Researcher: The target is the phosphoribosylformylglycinamidine synthase subunit PurS from a Bacteroidota bacterium.

Target sequence: MALYEVLVSVLLRPVLLDPEGETIARAIQRQGQPAVQGVRAGRAFLLYLQAPDPEAALRIADEVAQRLLHNPVVEIYLIHPPKAVPSQQAAPL

Starting minibinder: MSEFLRILREASSYEDFIEALRRMIEILRRAREESPGREAELARQMEEMASAALKELESEPDPFVRDFKFVREYRNVLRYVLAALAQ

Predicted complex (target, then binder):
């Protein structure tokens, strides 16, 4: 068993308008970075979970994201590769 | 959209939020029928978001999970309303 850190990103489904992302993209371009063609804004969740290996950590994170972290009608989620971390967490519970 | 922000600010409980979602859906349906172009598309998407939130909350039997979902959906709807007002 190890402690894993798993980043889950939740965004609006691509076909939906993202007014927050549009506003951010315009702000970035006005500040002098026209290379940024667009922005999709969302929410990130950093999970700390116990698992025997990274594949198990990924399965746990996927189940949690699917059941609790997103609304599938309007959102998608992305799970980043798990990272093994020391058993101590940096932030309090 | 400013009326939706007021409705959401007044909704401090699960029951208040359910009522707020239903009221918003009614308003958005009329707005879709009365507005062309981008306003109708924004109204359609907001109605979809509000309806999705309502379904998620009403279909959750565990009161602890339901309370978590309430916070999640309230945040999602509020973020969209605020972003739409900035347009």
């Amino acid at each position: 068993m190890a402690l894993y850190e798993v980043l889950v990103s939740v965004l609006l489904r691509p076909v939906l308008l993202d007014p927050e992302g549009e506003t951010i993209a315009r702000a970035i371009q006005r500040q002098g970075q026209p290379a940024v063609q667009g922005v999709r804004a969302g929410r990130a969740f950093l999970l700390y979970l116990q698992a025997p290996d990274p594949e198990a950590a990924l399965r746990i994170a996927d189940e949690v994201a699917q059941r609790l972290l997103h609304n599938p009608v309007v959102e998608i989620y992305l799970i980043h590769p798990p990272k093994a971390v020391p058993s101590q967490q940096a932030a309090p519970l | 959209m400013s009326e939706f922000l007021r409705i959401l600010r007044e909704a401090s409980s699960y029951e208040d939020f359910i009522e707020a979602l239903r009221r918003m859906i009614e308003i958005l349906r009329r707005a879709r029928e009365e507005s062309p172009g981008r306003e109708a598309e924004l109204a359609r998407q907001m109605e979809e978001m509000a309806s999705a939130a309502l379904k998620e909350l009403e279909s959750e039997p565990d009161p602890f999970v339901r309370d978590f979902k309430f916070v999640r959906e309230y945040r999602n709807v509020l973020r969209y309303v605020l972003a739409a007002l900035a347009q």

Modeller: All structures and binding changes here are a computational model's predictions, not measurements.

Researcher: What does Q45H do in the binder's third helix?

Modeller: The modelled interaction gets much stronger, and this mutant becomes the current lead. Like glutamine, histidine rests against target L16 and L17 and hydrogen-bonds to the L17 backbone. Binder Y80 now bonds to that backbone too, so the rigid ring may help seat this target loop.

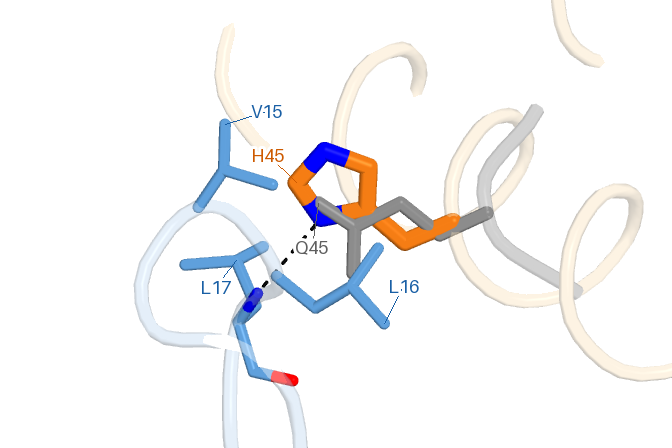
Q45H beside target V15, L16 and L17, with the old side chain gray, the new one orange and target residues blue. Dashes in these pictures mark polar contacts in a single prediction; the description keeps to bonds found in a majority of the models.

Researcher: And F68Y, in helix 4?

Modeller: Predicted binding is essentially unchanged, so F68 stays. Both rings contact target L68, and tyrosine adds a hydrogen bond to its backbone. That bond may only repay the cost of taking the hydroxyl out of water.

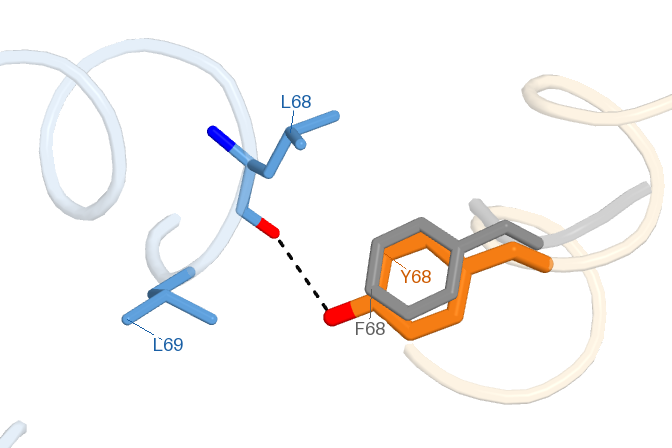
F68Y with target L68 and L69.

Researcher: What about E56D/Q87M, in helix 3 and at the binder's tail?

Modeller: The pair is predicted to destabilize the complex and is dropped. Methionine still meets target P19 but loses glutamine's hydrogen bonds to the P19 backbone and target E22. Binder position 56 only grazes the target either way, while binder E73 loses its packing against target N71. The lost bonds are a plausible cause, though neither mutation is isolated.

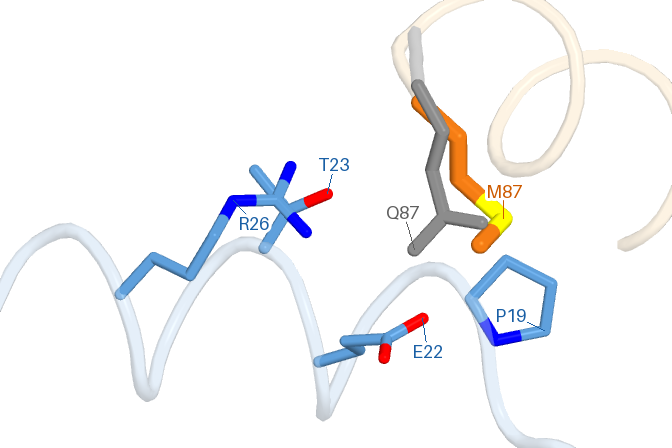
Q87M with target P19, E22, T23 and R26.

Researcher: How does E73D/A84D in helix 4 fare?

Modeller: The modelled interaction gets far weaker, and the mutant cannot be placed reliably on the target. In the current lead, E73 hydrogen-bonds to target N71 and A84 skims target P19. A shorter acid might fall short of N71, or a charge might be unwelcome beside proline.

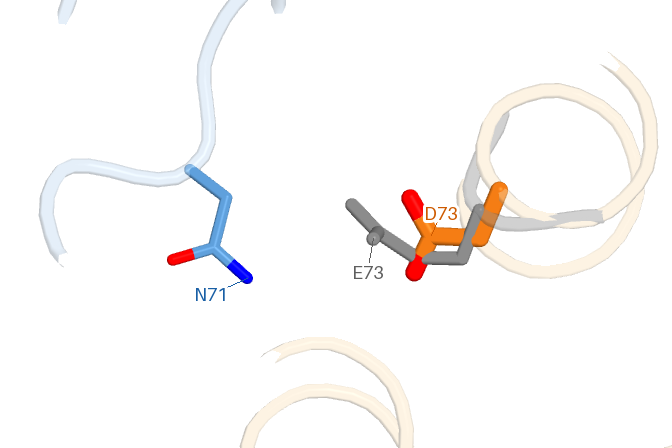
E73D with target N71.

Researcher: And R72W, on the same helix?

Modeller: It weakens the modelled interaction. Arginine's hydrogen bond to the target L68 backbone gives way to ring contacts with target R43 and F45. Elsewhere, binder N76 bonds to R43 and binder R75 no longer crowds that like charge, while target R67 gains a salt bridge with binder E60 but nears the positive binder K69. The rearrangement apparently fails to compensate for losing arginine.

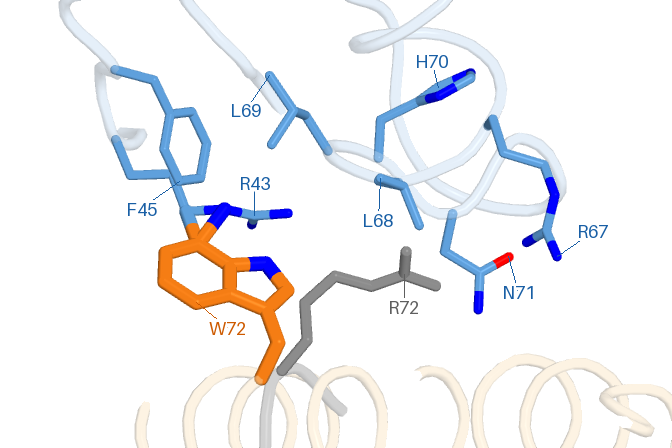
R72W with target R43, F45, R67 and L68.

Researcher: What happens with A31I in helix 2?

Modeller: The predicted stability of the complex holds level, and A31 stays. Neither side chain makes a lasting target contact, so the added bulk presumably has nothing to grip.

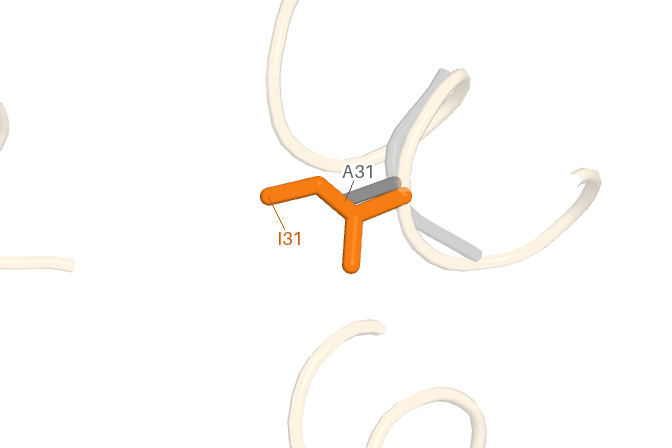
A31I, with no target residue close enough to draw.

Researcher: What does E56T do?

Modeller: It is predicted to stabilize the complex and joins the current lead. Glutamate brushes target H70, N71 and P72, whereas threonine brushes only N71. These faint contacts don't explain the gain.

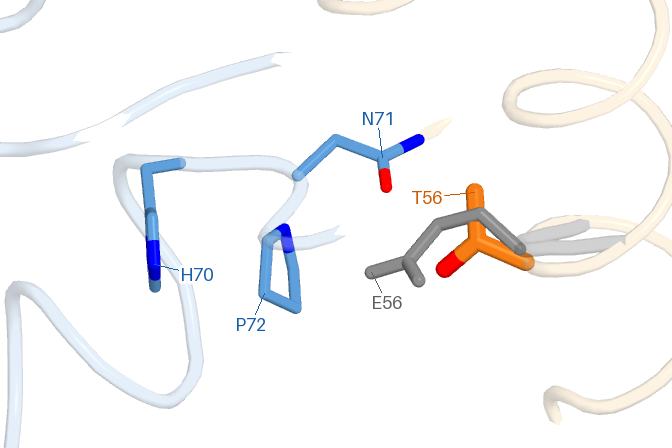
E56T with target H70, N71 and P72.

Researcher: And A83L/Q87M, toward the binder's C-terminus?

Modeller: A large destabilization of the complex is predicted. Leucine keeps alanine's contacts with target P19 and E20, and binder A84 settles against P19, but methionine again forfeits glutamine's hydrogen bonds. That loss could matter, as could leucine's bulk in a spot where alanine already reaches the target.

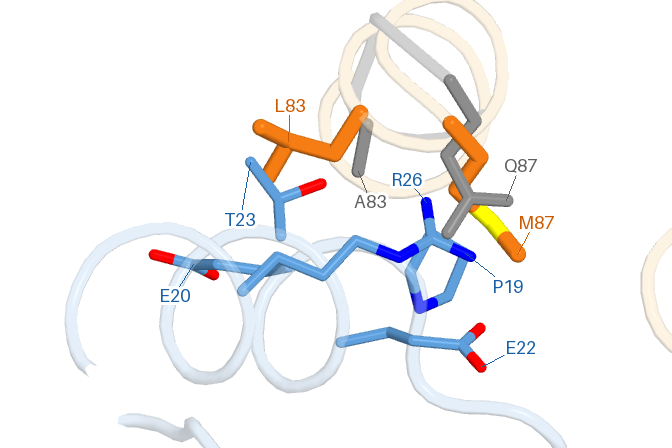
A83L/Q87M with target P19, E20, E22, T23 and R26.

Researcher: What about A53D/R75H, spanning helices 3 and 4?

Modeller: The modelled interaction becomes much weaker, with no trustworthy bound arrangement. Beforehand, binder A53 lightly touches target N71, and binder R75 lies against target R43 despite their shared charge. Any relief from that repulsion may be outweighed by lost packing or by burying aspartate.

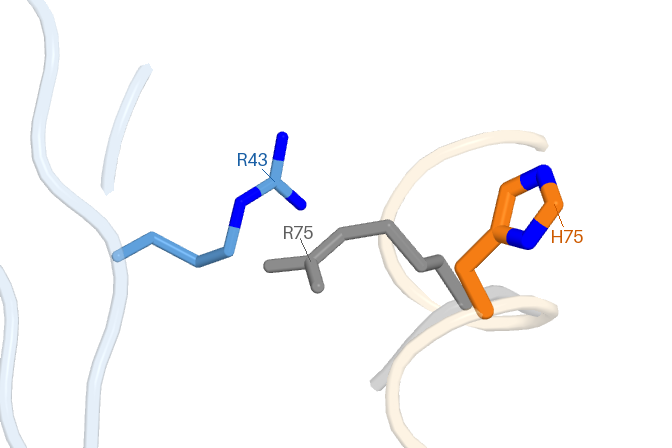
R75H with target R43.

Researcher: How does R72H compare with the current lead?

Modeller: Its modelled interaction is weaker. Histidine hydrogen-bonds to target R43 and E75 instead of the target L68 backbone. Tryptophan loses that backbone bond too, suggesting that arginine's long reach to it is worth more than either set of replacement contacts.

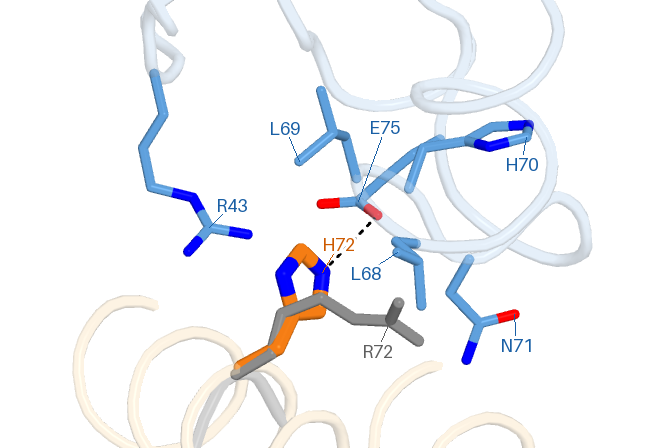
R72H with target R43, L68 and E75.

Researcher: And with a helix 3 mutation added, as E41K/R72H?

Modeller: This is also predicted to destabilize the complex. Lysine leans on target L17 just as glutamate does, and histidine trades the target L68 backbone bond for one to target E75. R72H could account for the loss by itself.

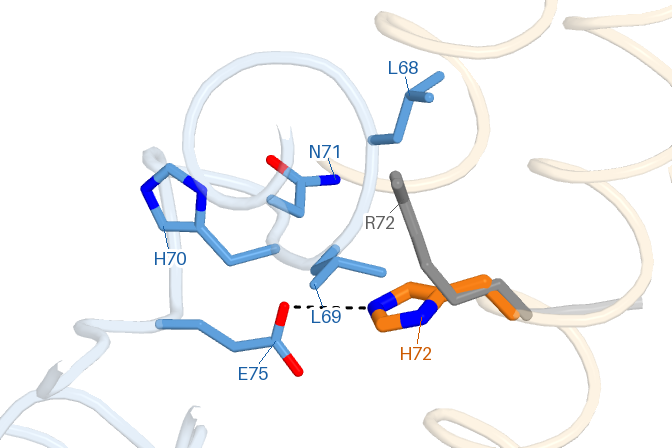
R72H with target L68, H70, N71 and E75.

Researcher: What does F68Y do now that the binder carries T56?

Modeller: Again, predicted binding hardly moves, and F68 remains. The ring stays against target L68 and the same extra backbone bond forms, without evident benefit.

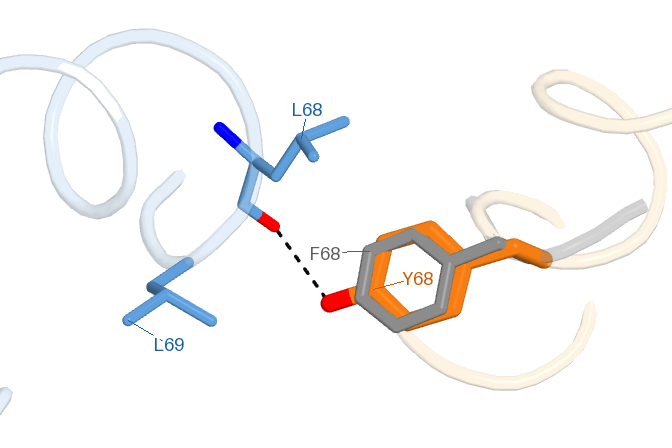
F68Y beside target L68 and L69.

Researcher: What about R38F/H45Y in helix 3?

Modeller: They sharply weaken the modelled interaction. Phenylalanine loses the salt bridge to target E22, and tyrosine loses the bond to the target L17 backbone. Both rings touch L17, but binder E41 and L42 no longer do, and binder Q87 shifts a bond from target E22 to T23. This patch seems to need polar anchors as well as nonpolar cover.

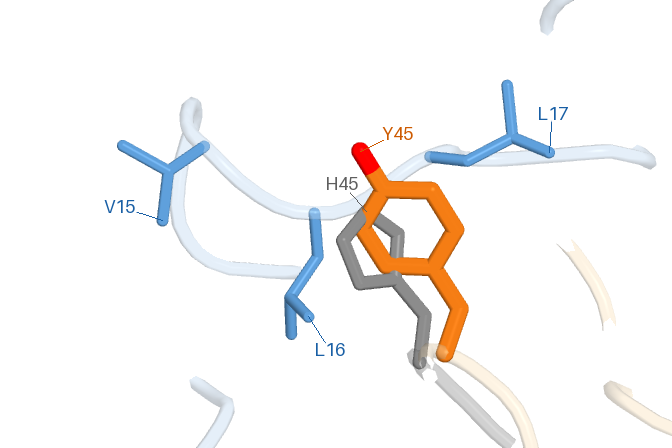
H45Y with target V15, L16 and L17.

Researcher: And E48I/V71R, in helices 3 and 4?

Modeller: The modelled interaction gets stronger, and both enter the current lead. Glutamate only skirts target L16 and V74, while isoleucine nestles against L16, a natural hydrophobic match. Binder position 71 has no persistent target contact before or after. Isoleucine offers the more visible explanation, but the pair shares the credit.

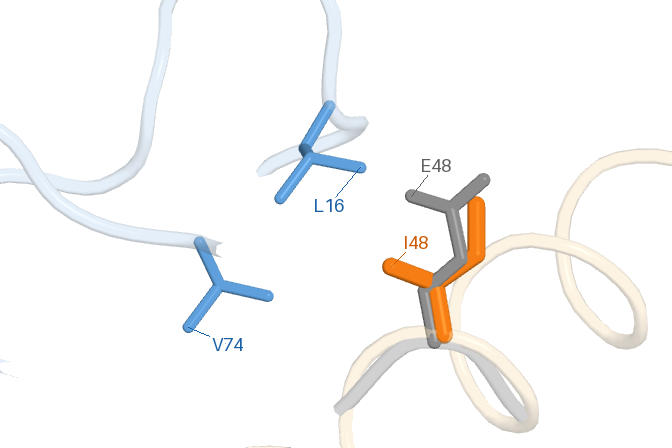
E48I with target L16 and V74.

Researcher: What does F68V do?

Modeller: It leaves predicted binding about where it is and isn't kept. The smaller valine loses contact with target L68, which suggests that the ring's packing contributes little.

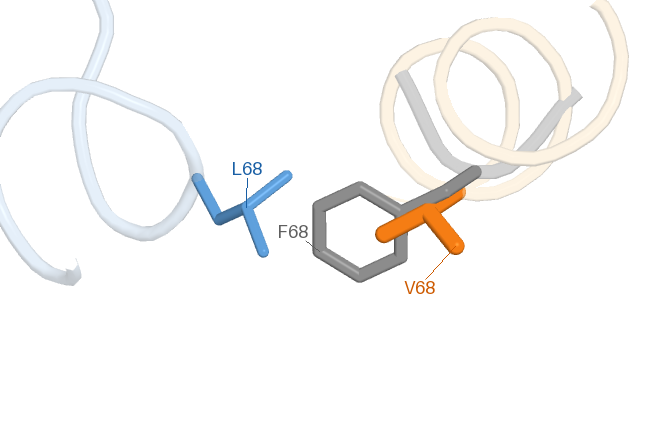
F68V with target L68.

Researcher: And F68Y/Y74H, both in helix 4?

Modeller: Together they are predicted to stabilize the complex, and both are carried forward. Tyrosine again bonds to the target L68 backbone, binder position 74 makes no regular target contact either way, and binder N76 loses its bond to target E75. F68Y alone is neutral in earlier leads, so Y74H or the combination may matter. The contacts don't settle it.

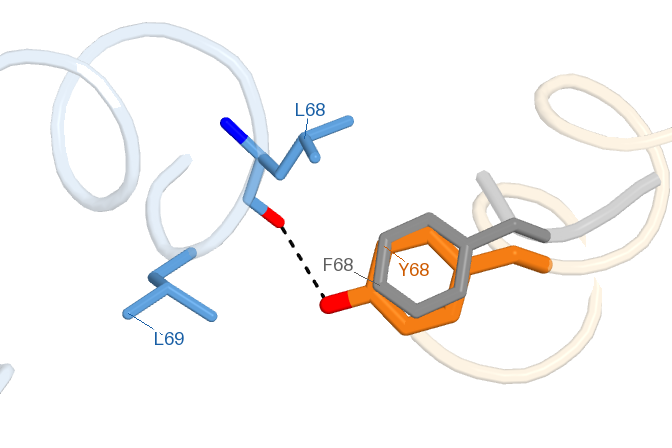
F68Y near target L68 and L69.

Researcher: What about E41L?

Modeller: The modelled interaction is much the same, so E41 stays. Leucine contacts target L17, as glutamate and lysine do, suggesting that this contact relies on side-chain carbons more than on charge.

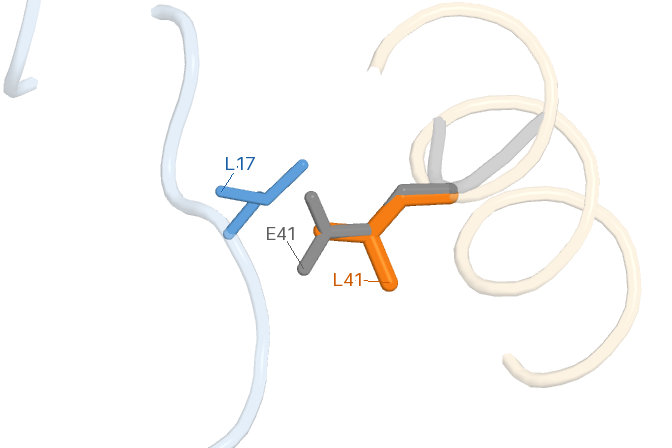
E41L with target L17.

Researcher: Which design comes out best overall?

Modeller: The Q45H/E48I/E56T/F68Y/V71R/Y74H mutant, with a confidently predicted interface and a far stronger modelled interaction than the starting binder.

Final sequence: MSEFLRILREASSYEDFIEALRRMIEILRRAREESPGREAELARHMEIMASAALKTLESEPDPFVRDYKFRREHRNVLRYVLAALAQ

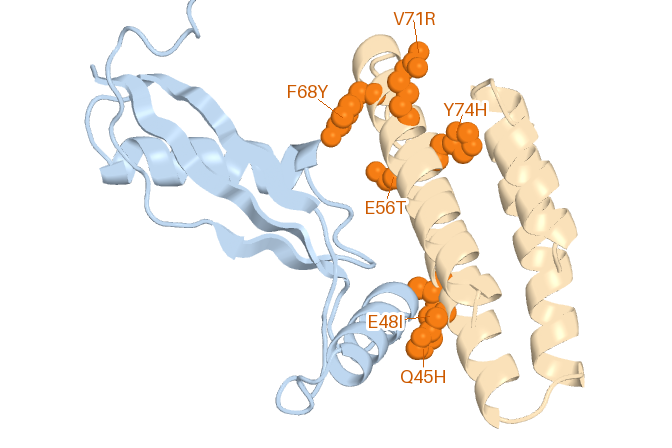
The whole final complex, with the target pale blue, the binder pale orange and side chains that differ from the start as orange spheres.

Researcher: What does this target want from a binder?

Modeller: The predictions favor nonpolar cover for the target's loops, pinned by hydrogen bonds to its backbone. On binder helix 3, that means histidine at 45 bonding to target L17, with R38, E41 and L42 around the same leucine and R38 bridging to target E22. Nonpolar I48, M49 and A52 cover target L16, L12, V73 and V74 between them. Threonine is favored at binder position 56, for unclear reasons.

From helix 4 onward, the favored binder has arginine at 72 reaching the target L68 backbone, E73 bonding to target N71, R79 pairing with target E20 and Y80 bonding to the target L17 backbone. Small A83 and A84 and polar Q87 surround target P19. Several of these roles rest on contacts alone, and Y68 shows a predicted benefit only alongside H74.

The predictions disfavor tryptophan or histidine at binder position 72. With less certainty, because the mutations come in pairs, they also disfavor giving up polar bonds at 38, 45 and 87, enlarging 83, or introducing histidine at 75 or aspartate at 53, 73 or 84.